# A minibinder against the helical face of BmgB

The binder covered a largely hydrophobic, helical surface of mobilization protein BmgB from Bacteroidales, fringed with charged side chains. All structures and effects on binding described here came from calculation, and none was measured.

Target sequence: MKTIKNRNENGRPKKEAIDRWQYRASIKLGLIEYKALLRNASTAGLTISEYIRSALRNSTVKERLTTTHLQLITKLTGMANNLNQIAKRANQAGYFAAKTESETLAKEIDNVIKSIENGA

Starting binder, 64 residues: MSAMERHLRRNMEALRREPDPGILRALVIIISTLVTIHRQAPEKTPEEERVLEEGEQLVRDYEQ

This is the structural model for those sequences.
Amino acid sequence: MKTIKNRNENGRPKKEAIDRWQYRASIKLGLIEYKALLRNASTAGLTISEYIRSALRNSTVKERLTTTHLQLITKLTGMANNLNQIAKRANQAGYFAAKTESETLAKEIDNVIKSIENGA
Amino acid sequence: MSAMERHLRRNMEALRREPDPGILRALVIIISTLVTIHRQAPEKTPEEERVLEEGEQLVRDYEQ
């Protein structure tokens, strides 16, 4: 069989095989990831497919996350876990002990959120 | 405005604007936990009660 022509018969260029949207990928998402996908696509005015393709084209941010960004995500996750431990102790030690500890940690959480919002 | 109100509102505002699912996951946990702690408060102002209700609804939106 001869090689495939790079142009159709009316002279217009055909899409390269690498430029066609002919491959399918399937993923499973947790509930929060799925809700974020829906919201983010809607906010951008895109279908889910359009949003995913756009995010892949711009994914250098994800693969080149700065040390600061990774540190903020890691720190916030740790603070969320620490706060959950305070809540568990509130069931045993009472509200006022949990309130005091949670307010200190909540201040630190607010600072981390402010850093995220400012693009750090 | 109480410290509880301030912290919950800031976290809820952040969750509504945050595009990153990893950060969103952490924020959902934080809001759910703050609500759990402060629901145990012996007295709450009407404003505090409203913010707790808002927090609970927001968490439910991400649990369903």
């Amino acid at each position: 069989m001869k090689t495939i022509k790079n142009r159709n018969e009316n002279g217009r260029p055909k899409k390269e095989a690498i430029d066609r949207w002919q491959y399918r990928a399937s993923i499973k998402l947790g509930l929060i990831e799925y809700k974020a996908l829906l919201r983010n696509a809607s906010t951008a005015g895109l279908t889910i497919s359009e949003y995913i393709r756009s995010a892949l084209r711009n994914s250098t941010v994800k693969e080149r996350l700065t040390t600061t960004h990774l540190q903020l995500i890691t720190k916030l996750t740790g603070m969320a876990n620490n706060l959950n431990q305070i809540a568990k102790r509130a069931n045993q030690a009472g509200y006022f002990a949990a309130k005091t500890e949670s307010e200190t940690l909540a201040k630190e959480i607010d600072n981390v959120i402010k850093s995220i919002e400012n693009g750090a | 405005m109480s410290a509880m109100e301030r912290h919950l509102r800031r976290n809820m505002e952040a969750l509504r604007r945050e595009p990153d699912p990893g950060i969103l996951r952490a924020l959902v946990i934080i809001i759910s936990t703050l609500v759990t702690i402060h629901r145990q408060a012996p007295e709450k102002t009407p404003e505090e009660e409203r913010v707790l209700e808002e927090g609970e609804q927001l968490v439910r939106d991400y649990e369903q």

The binder had three helices. Helix 2 ran along the target from Ile73 past Leu83 to Tyr95, helix 1 lay against target Ala106 and Asp110, and the end of helix 3 met target Ile32 and Lys35. Each trial mutated the running best and was compared with it.

## Helix 2 and its neighboring loops

Trial 1 combined Ile23Asn, Leu34Met and Ala41Phe, and predicted binding was far weaker. The original side chains had rested on target Ile73 and Ile116, on Leu83, and on Tyr95, respectively. The variant could not be placed reliably on the target. A polar amide between isoleucines was a plausible cause, though the mutations were not separated.

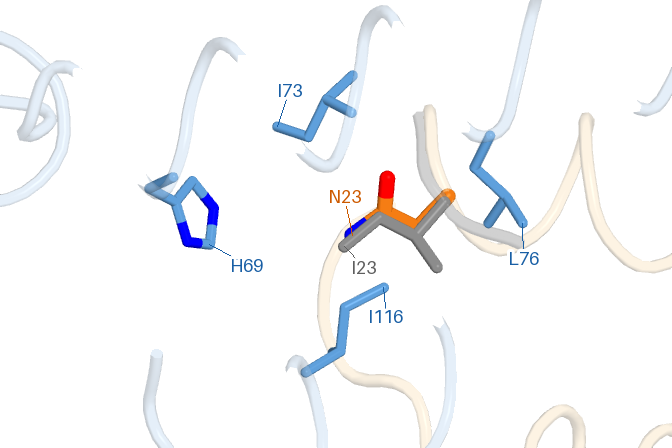
Ile23Asn, laid onto the earlier pose near target Ile73 and Ile116, with the old side chain gray, the new one orange and target residues blue. Throughout, dashed lines are the polar contacts of just the one model drawn; the text counts only contacts that most of the models share.

In trial 2, Glu18Arg with Glu63Asp was disfavored by the calculation. Binder loop residue 18 lost its backbone hydrogen bond to target Arg39, as did binder Leu15, and packing on target Ile32 and Ala36 loosened. Repulsion between the arginines may have contributed. Position 63, in helix 3, only grazed the target in either form.

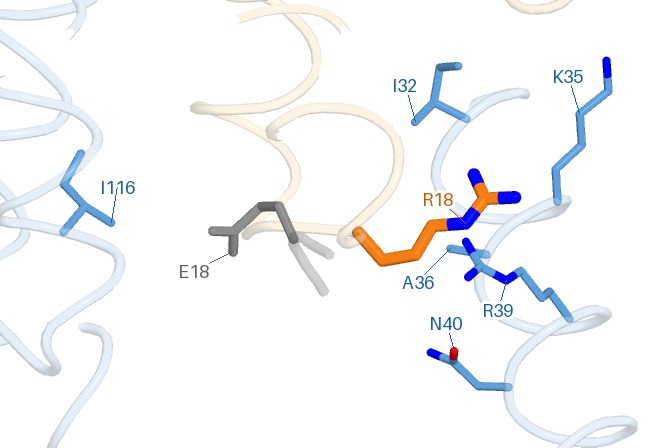
Glu18Arg with target Arg39, Asn40 and Ile116.

## The surfaces around target Ala106 and Asn84

Trial 3 introduced His7Phe and Thr33Ser, which together strengthened predicted binding and became the running best. In helix 1, Phe7 gave up histidine's hydrogen bond to target Asp110 but spread across Glu103 as well as Ala106 and Lys107. In helix 2, Ser33 stayed against target Leu83 and added hydrogen bonds to the backbone and side chain of Asn84. Helix 2 also gained packing on target Ile86, Ala87 and Ala90, while backbone bonds to Arg39 disappeared. Either mutation could have driven the gain.

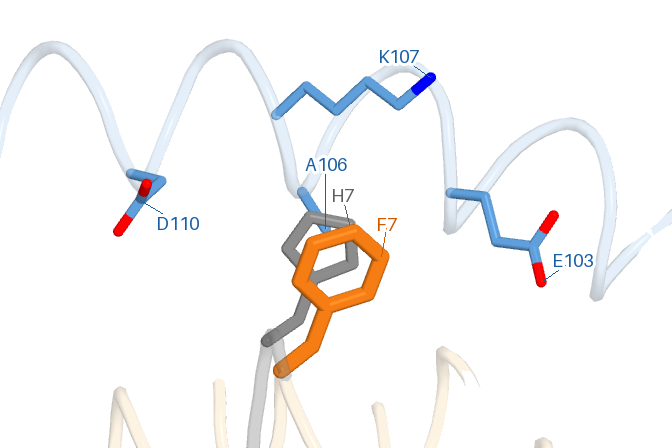
His7Phe with target Glu103, Ala106, Lys107 and Asp110.

Predicted binding weakened in trial 4 with Ala3Ser, Phe7Leu and Glu18Tyr. Leu7 met target Ala106 and Asp110 but no longer covered Glu103 or Lys107, whose side-chain carbons may suit a flat ring better. Tyr18 made new contact with target Ile116 and Glu117, and position 3 remained marginal.

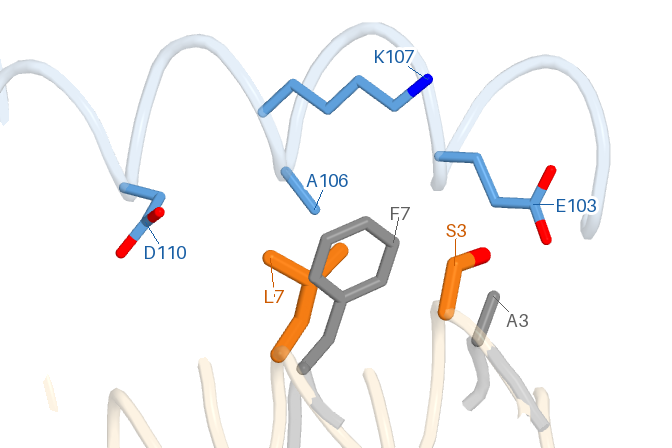
Phe7Leu and Ala3Ser beside target Glu103, Ala106 and Lys107.

## The patch at target Tyr95

Gln40Asn, in trial 5, left predicted binding essentially unchanged, so the running best stood. At the end of helix 2, the shorter amide still hydrogen-bonded to target Asn91 and leaned on Tyr95. Its lost contact with target Ala90 apparently mattered little.

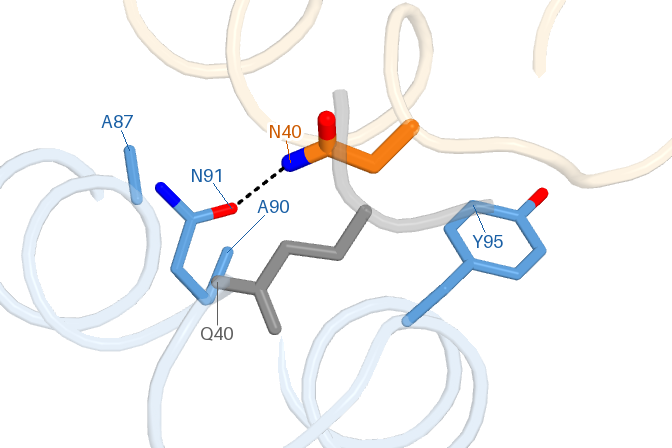
Gln40Asn with target Ala90, Asn91 and Tyr95.

The calculation disfavored trial 6, Ile37Leu with Gln40Ile. Binder Ile37 had nestled among target Ile86, Ala87, Tyr95 and Ala98, whereas leucine kept only Ala87. Ile40 preserved the packing but could not hydrogen-bond to target Asn91, and binder His38 lost its bond to Tyr95. Leucine's different branching probably fitted the hollow less well, although both mutations may have contributed.

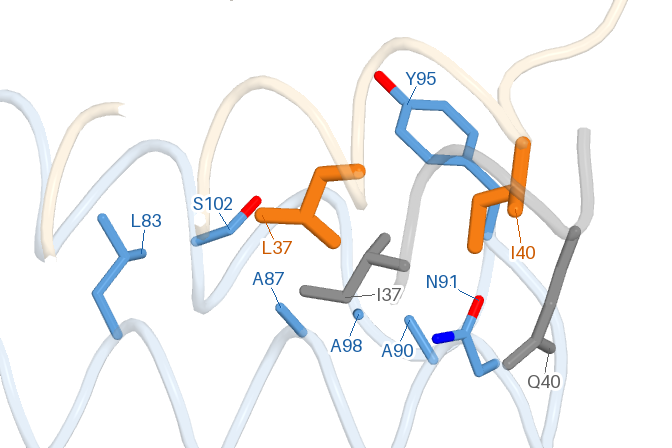
Ile37Leu and Gln40Ile near target Ala87, Asn91, Tyr95 and Ala98.

## From target Ile73 across the central face

Trial 7 paired Glu18Met with Asp20Tyr, and predicted binding was much weaker. Both loop positions had been at the fringe of the interface. Met18 now lay on target Ile116, and Tyr20 on Leu65 and His69. However, the binder shifted, and binder Ile37 lost target Ala98 while His38 lost its bond to Tyr95. Added bulk at one end seemingly disturbed the fit at the other.

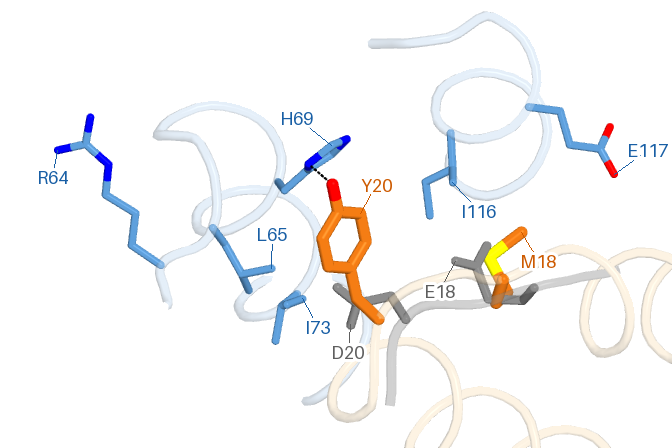
Asp20Tyr and Glu18Met near target Leu65, His69 and Ile116.

Ser33Asp alone, in trial 8, was strongly disfavored by the calculation. Aspartate retained the contact with target Leu83 and the hydrogen bonds to Asn84, and the binder even gained packing on target Ile32 and Glu33. The contacts therefore did not explain the result. A likely cost was stripping water from a charged group beside Leu83.

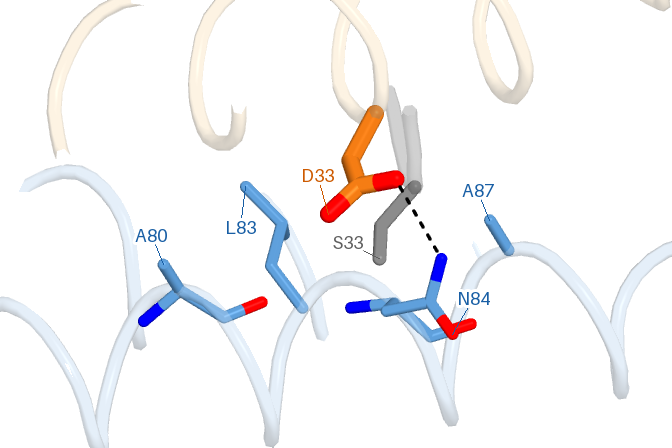
Ser33Asp with target Leu83, Asn84 and Ala87.

With Phe7Met and Asn11Ala, trial 9 gave weaker predicted binding. Met7 reached target Ala106 and Ile109 but left Glu103 and Lys107, and Ala11, also in helix 1, lost asparagine's light touch on Ile109 and Ile113. As with leucine, the result was consistent with a preference for a ring at position 7, without proving it.

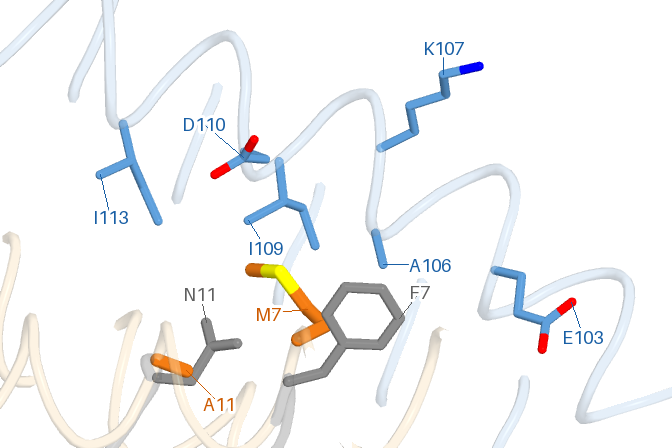
Phe7Met and Asn11Ala near target Ala106, Ile109 and Ile113.

Trial 10 made the single mutation Gly22Arg, which the calculation favored, and it joined the running best. Glycine, near the start of helix 2, had scarcely reached target Ile73. Arginine packed against it, and binder Leu24 and Tyr62 settled onto target Ile32. No salt bridge appeared, so the benefit probably came from the long aliphatic stem, perhaps helped by arginine's greater helix propensity.

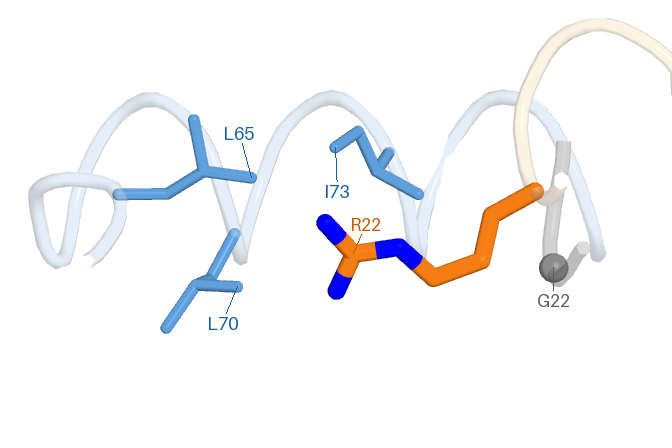
Gly22Arg with target Leu65, Leu70 and Ile73.

## Along helix 2 and its flanks

Thr36Asp and Gln40Asn, in trial 11, made no appreciable difference to predicted binding and were not kept. Asp36 drew away from target Ala87, and Asn40 only brushed Asn91 and Tyr95, losing the hydrogen bond. Binder Phe7 gained contact with target Asp110. These helix 2 positions seemed tolerant, perhaps because they remained near solvent.

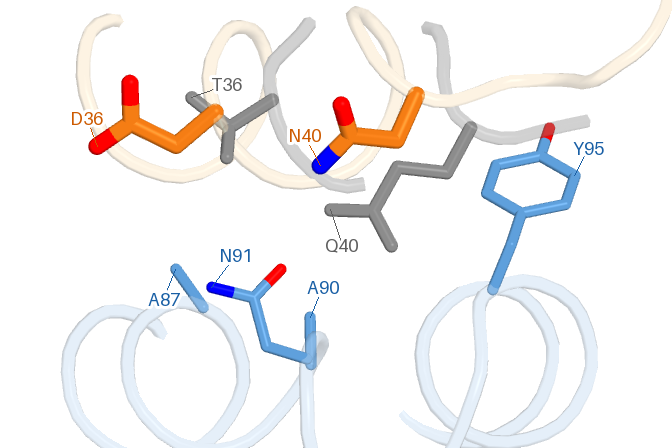
Gln40Asn and Thr36Asp near target Ala87, Asn91 and Tyr95.

Predicted binding was weaker after Ser33Gly in trial 12. Without a side chain, the position lost its hydrogen bonding to target Asn84 and most of its contact with Leu83. Glycine may also have loosened the helix. Taken with the aspartate result, this suggested a need for a small, uncharged hydrogen-bonding group.

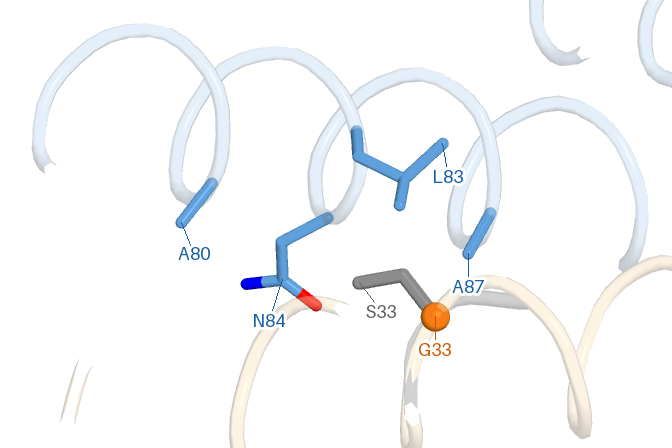
Ser33Gly with target Leu83, Asn84 and Ala87.

In trial 13, the calculation had no real preference for or against His38Arg, which was left out. Arginine kept the hydrogen bond to target Tyr95 but dropped histidine's packing on Lys99, while binder Ile37 exchanged target Ala98 for Ser102. Either polar side chain seemed adequate here.

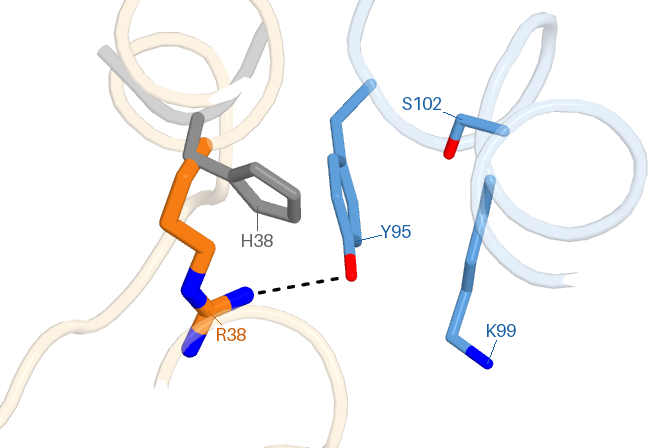
His38Arg with target Tyr95, Lys99 and Ser102.

Trial 14 brought together Phe7His, Arg16Gln and Ile30Trp, and predicted binding fell sharply. His7 recovered its bond to target Asp110 but left Glu103 and Lys107. Gln16, in helix 1, replaced a like-charge approach to target Arg39 with a backbone hydrogen bond. Trp30 kept isoleucine's partners, target Ala80, Leu83 and Ile109, and added Met79, Leu105 and Ala106. The large indole may have crowded the core, though its effect could not be separated from the loss of Phe7.

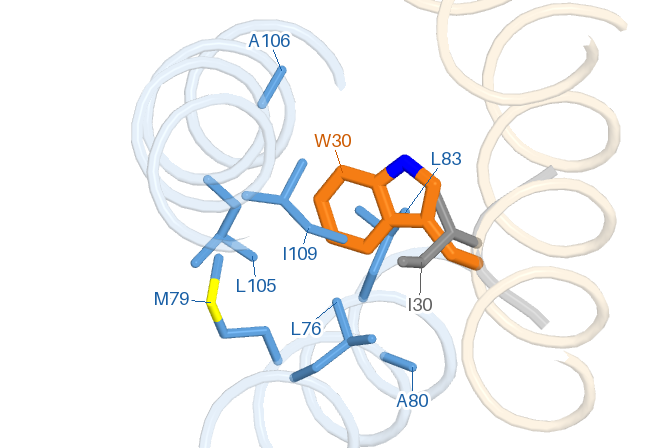
Ile30Trp among target Met79, Ala80, Leu83, Leu105 and Ile109.

Leu15Phe, Pro19Thr and Glu47Ser were favored by the calculation in trial 15, and all were carried forward. None of the original residues had held a steady target contact. Phe15 in helix 1 now skimmed target Arg39, Thr19 in the loop just reached Glu33 and Asn40, and Ser47 in helix 3 stayed clear. Binder Ile30 gained packing on target Leu76. These small changes offered no clear explanation.

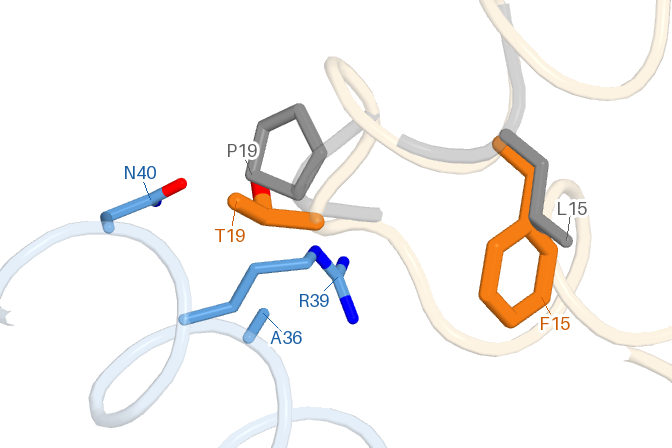
Leu15Phe and Pro19Thr near target Ala36, Arg39 and Asn40.

Trial 16, Arg16Tyr with Leu34Phe, left predicted binding about level and was not adopted. Tyr16 lost arginine's faint contact with target Arg39 and Asn40. Phe34 extended from target Leu83 to Ser102 and Ala106, and binder His38 gained a bond to Ser102, but Phe7 moved off Glu103 and Lys107 toward Ile109. The gains and losses may have canceled.

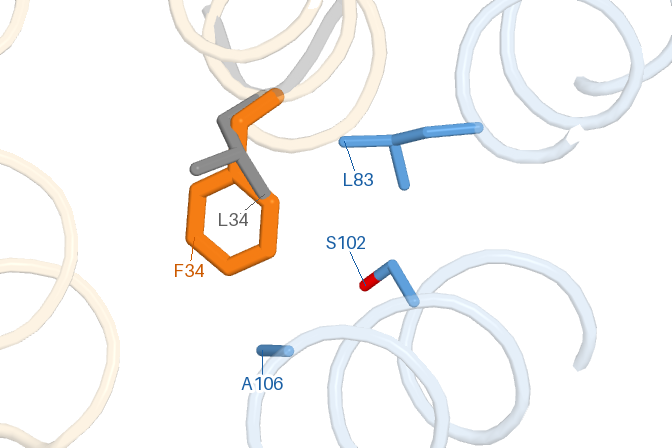
Leu34Phe with target Leu83, Ser102 and Ala106.

## The complete interface

The best design came from trial 15 and carried His7Phe, Leu15Phe, Pro19Thr, Gly22Arg, Thr33Ser and Glu47Ser. Its predicted binding was far stronger than that of the starting binder, and its interface was modelled with confidence.

Final binder: MSAMERFLRRNMEAFRRETDPRILRALVIIISSLVTIHRQAPEKTPSEERVLEEGEQLVRDYEQ

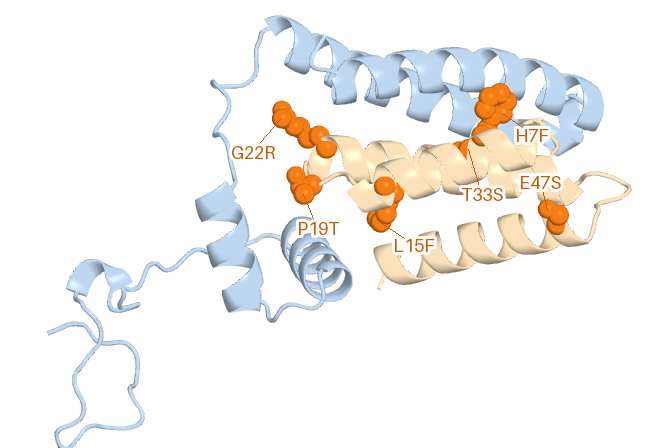
The final complex, with the target pale blue, the binder pale orange and side chains that differ from the start as orange spheres.

The predictions favored a hydrophobic helix 2, with binder Ile23 on target Ile73 and Ile116, Ile30 among Leu76, Ala80, Leu83 and Ile109, Leu34 on Leu83, and Ile37 in the hollow beside Tyr95. Single mutations gave the firmest lessons: a small, neutral hydroxyl at binder position 33 for target Asn84, and a long side chain in place of glycine at position 22 to cover Ile73.

Helix 1 did best with phenylalanine at position 7 over target Ala106, although that mutation was never isolated. Binder Arg10 and Arg17 formed salt bridges with target Asp110 and Glu117. Binder positions 36, 38 and 40 tolerated other polar side chains.

The calculation argued against aspartate or glycine at binder position 33. On the evidence of combined mutations only, it also argued against a polar residue at 23, tryptophan at 30, leucine at 37 and bulky replacements at loop positions 18 and 20. Extra contacts were no guarantee of stronger predicted binding, especially when existing packing was displaced.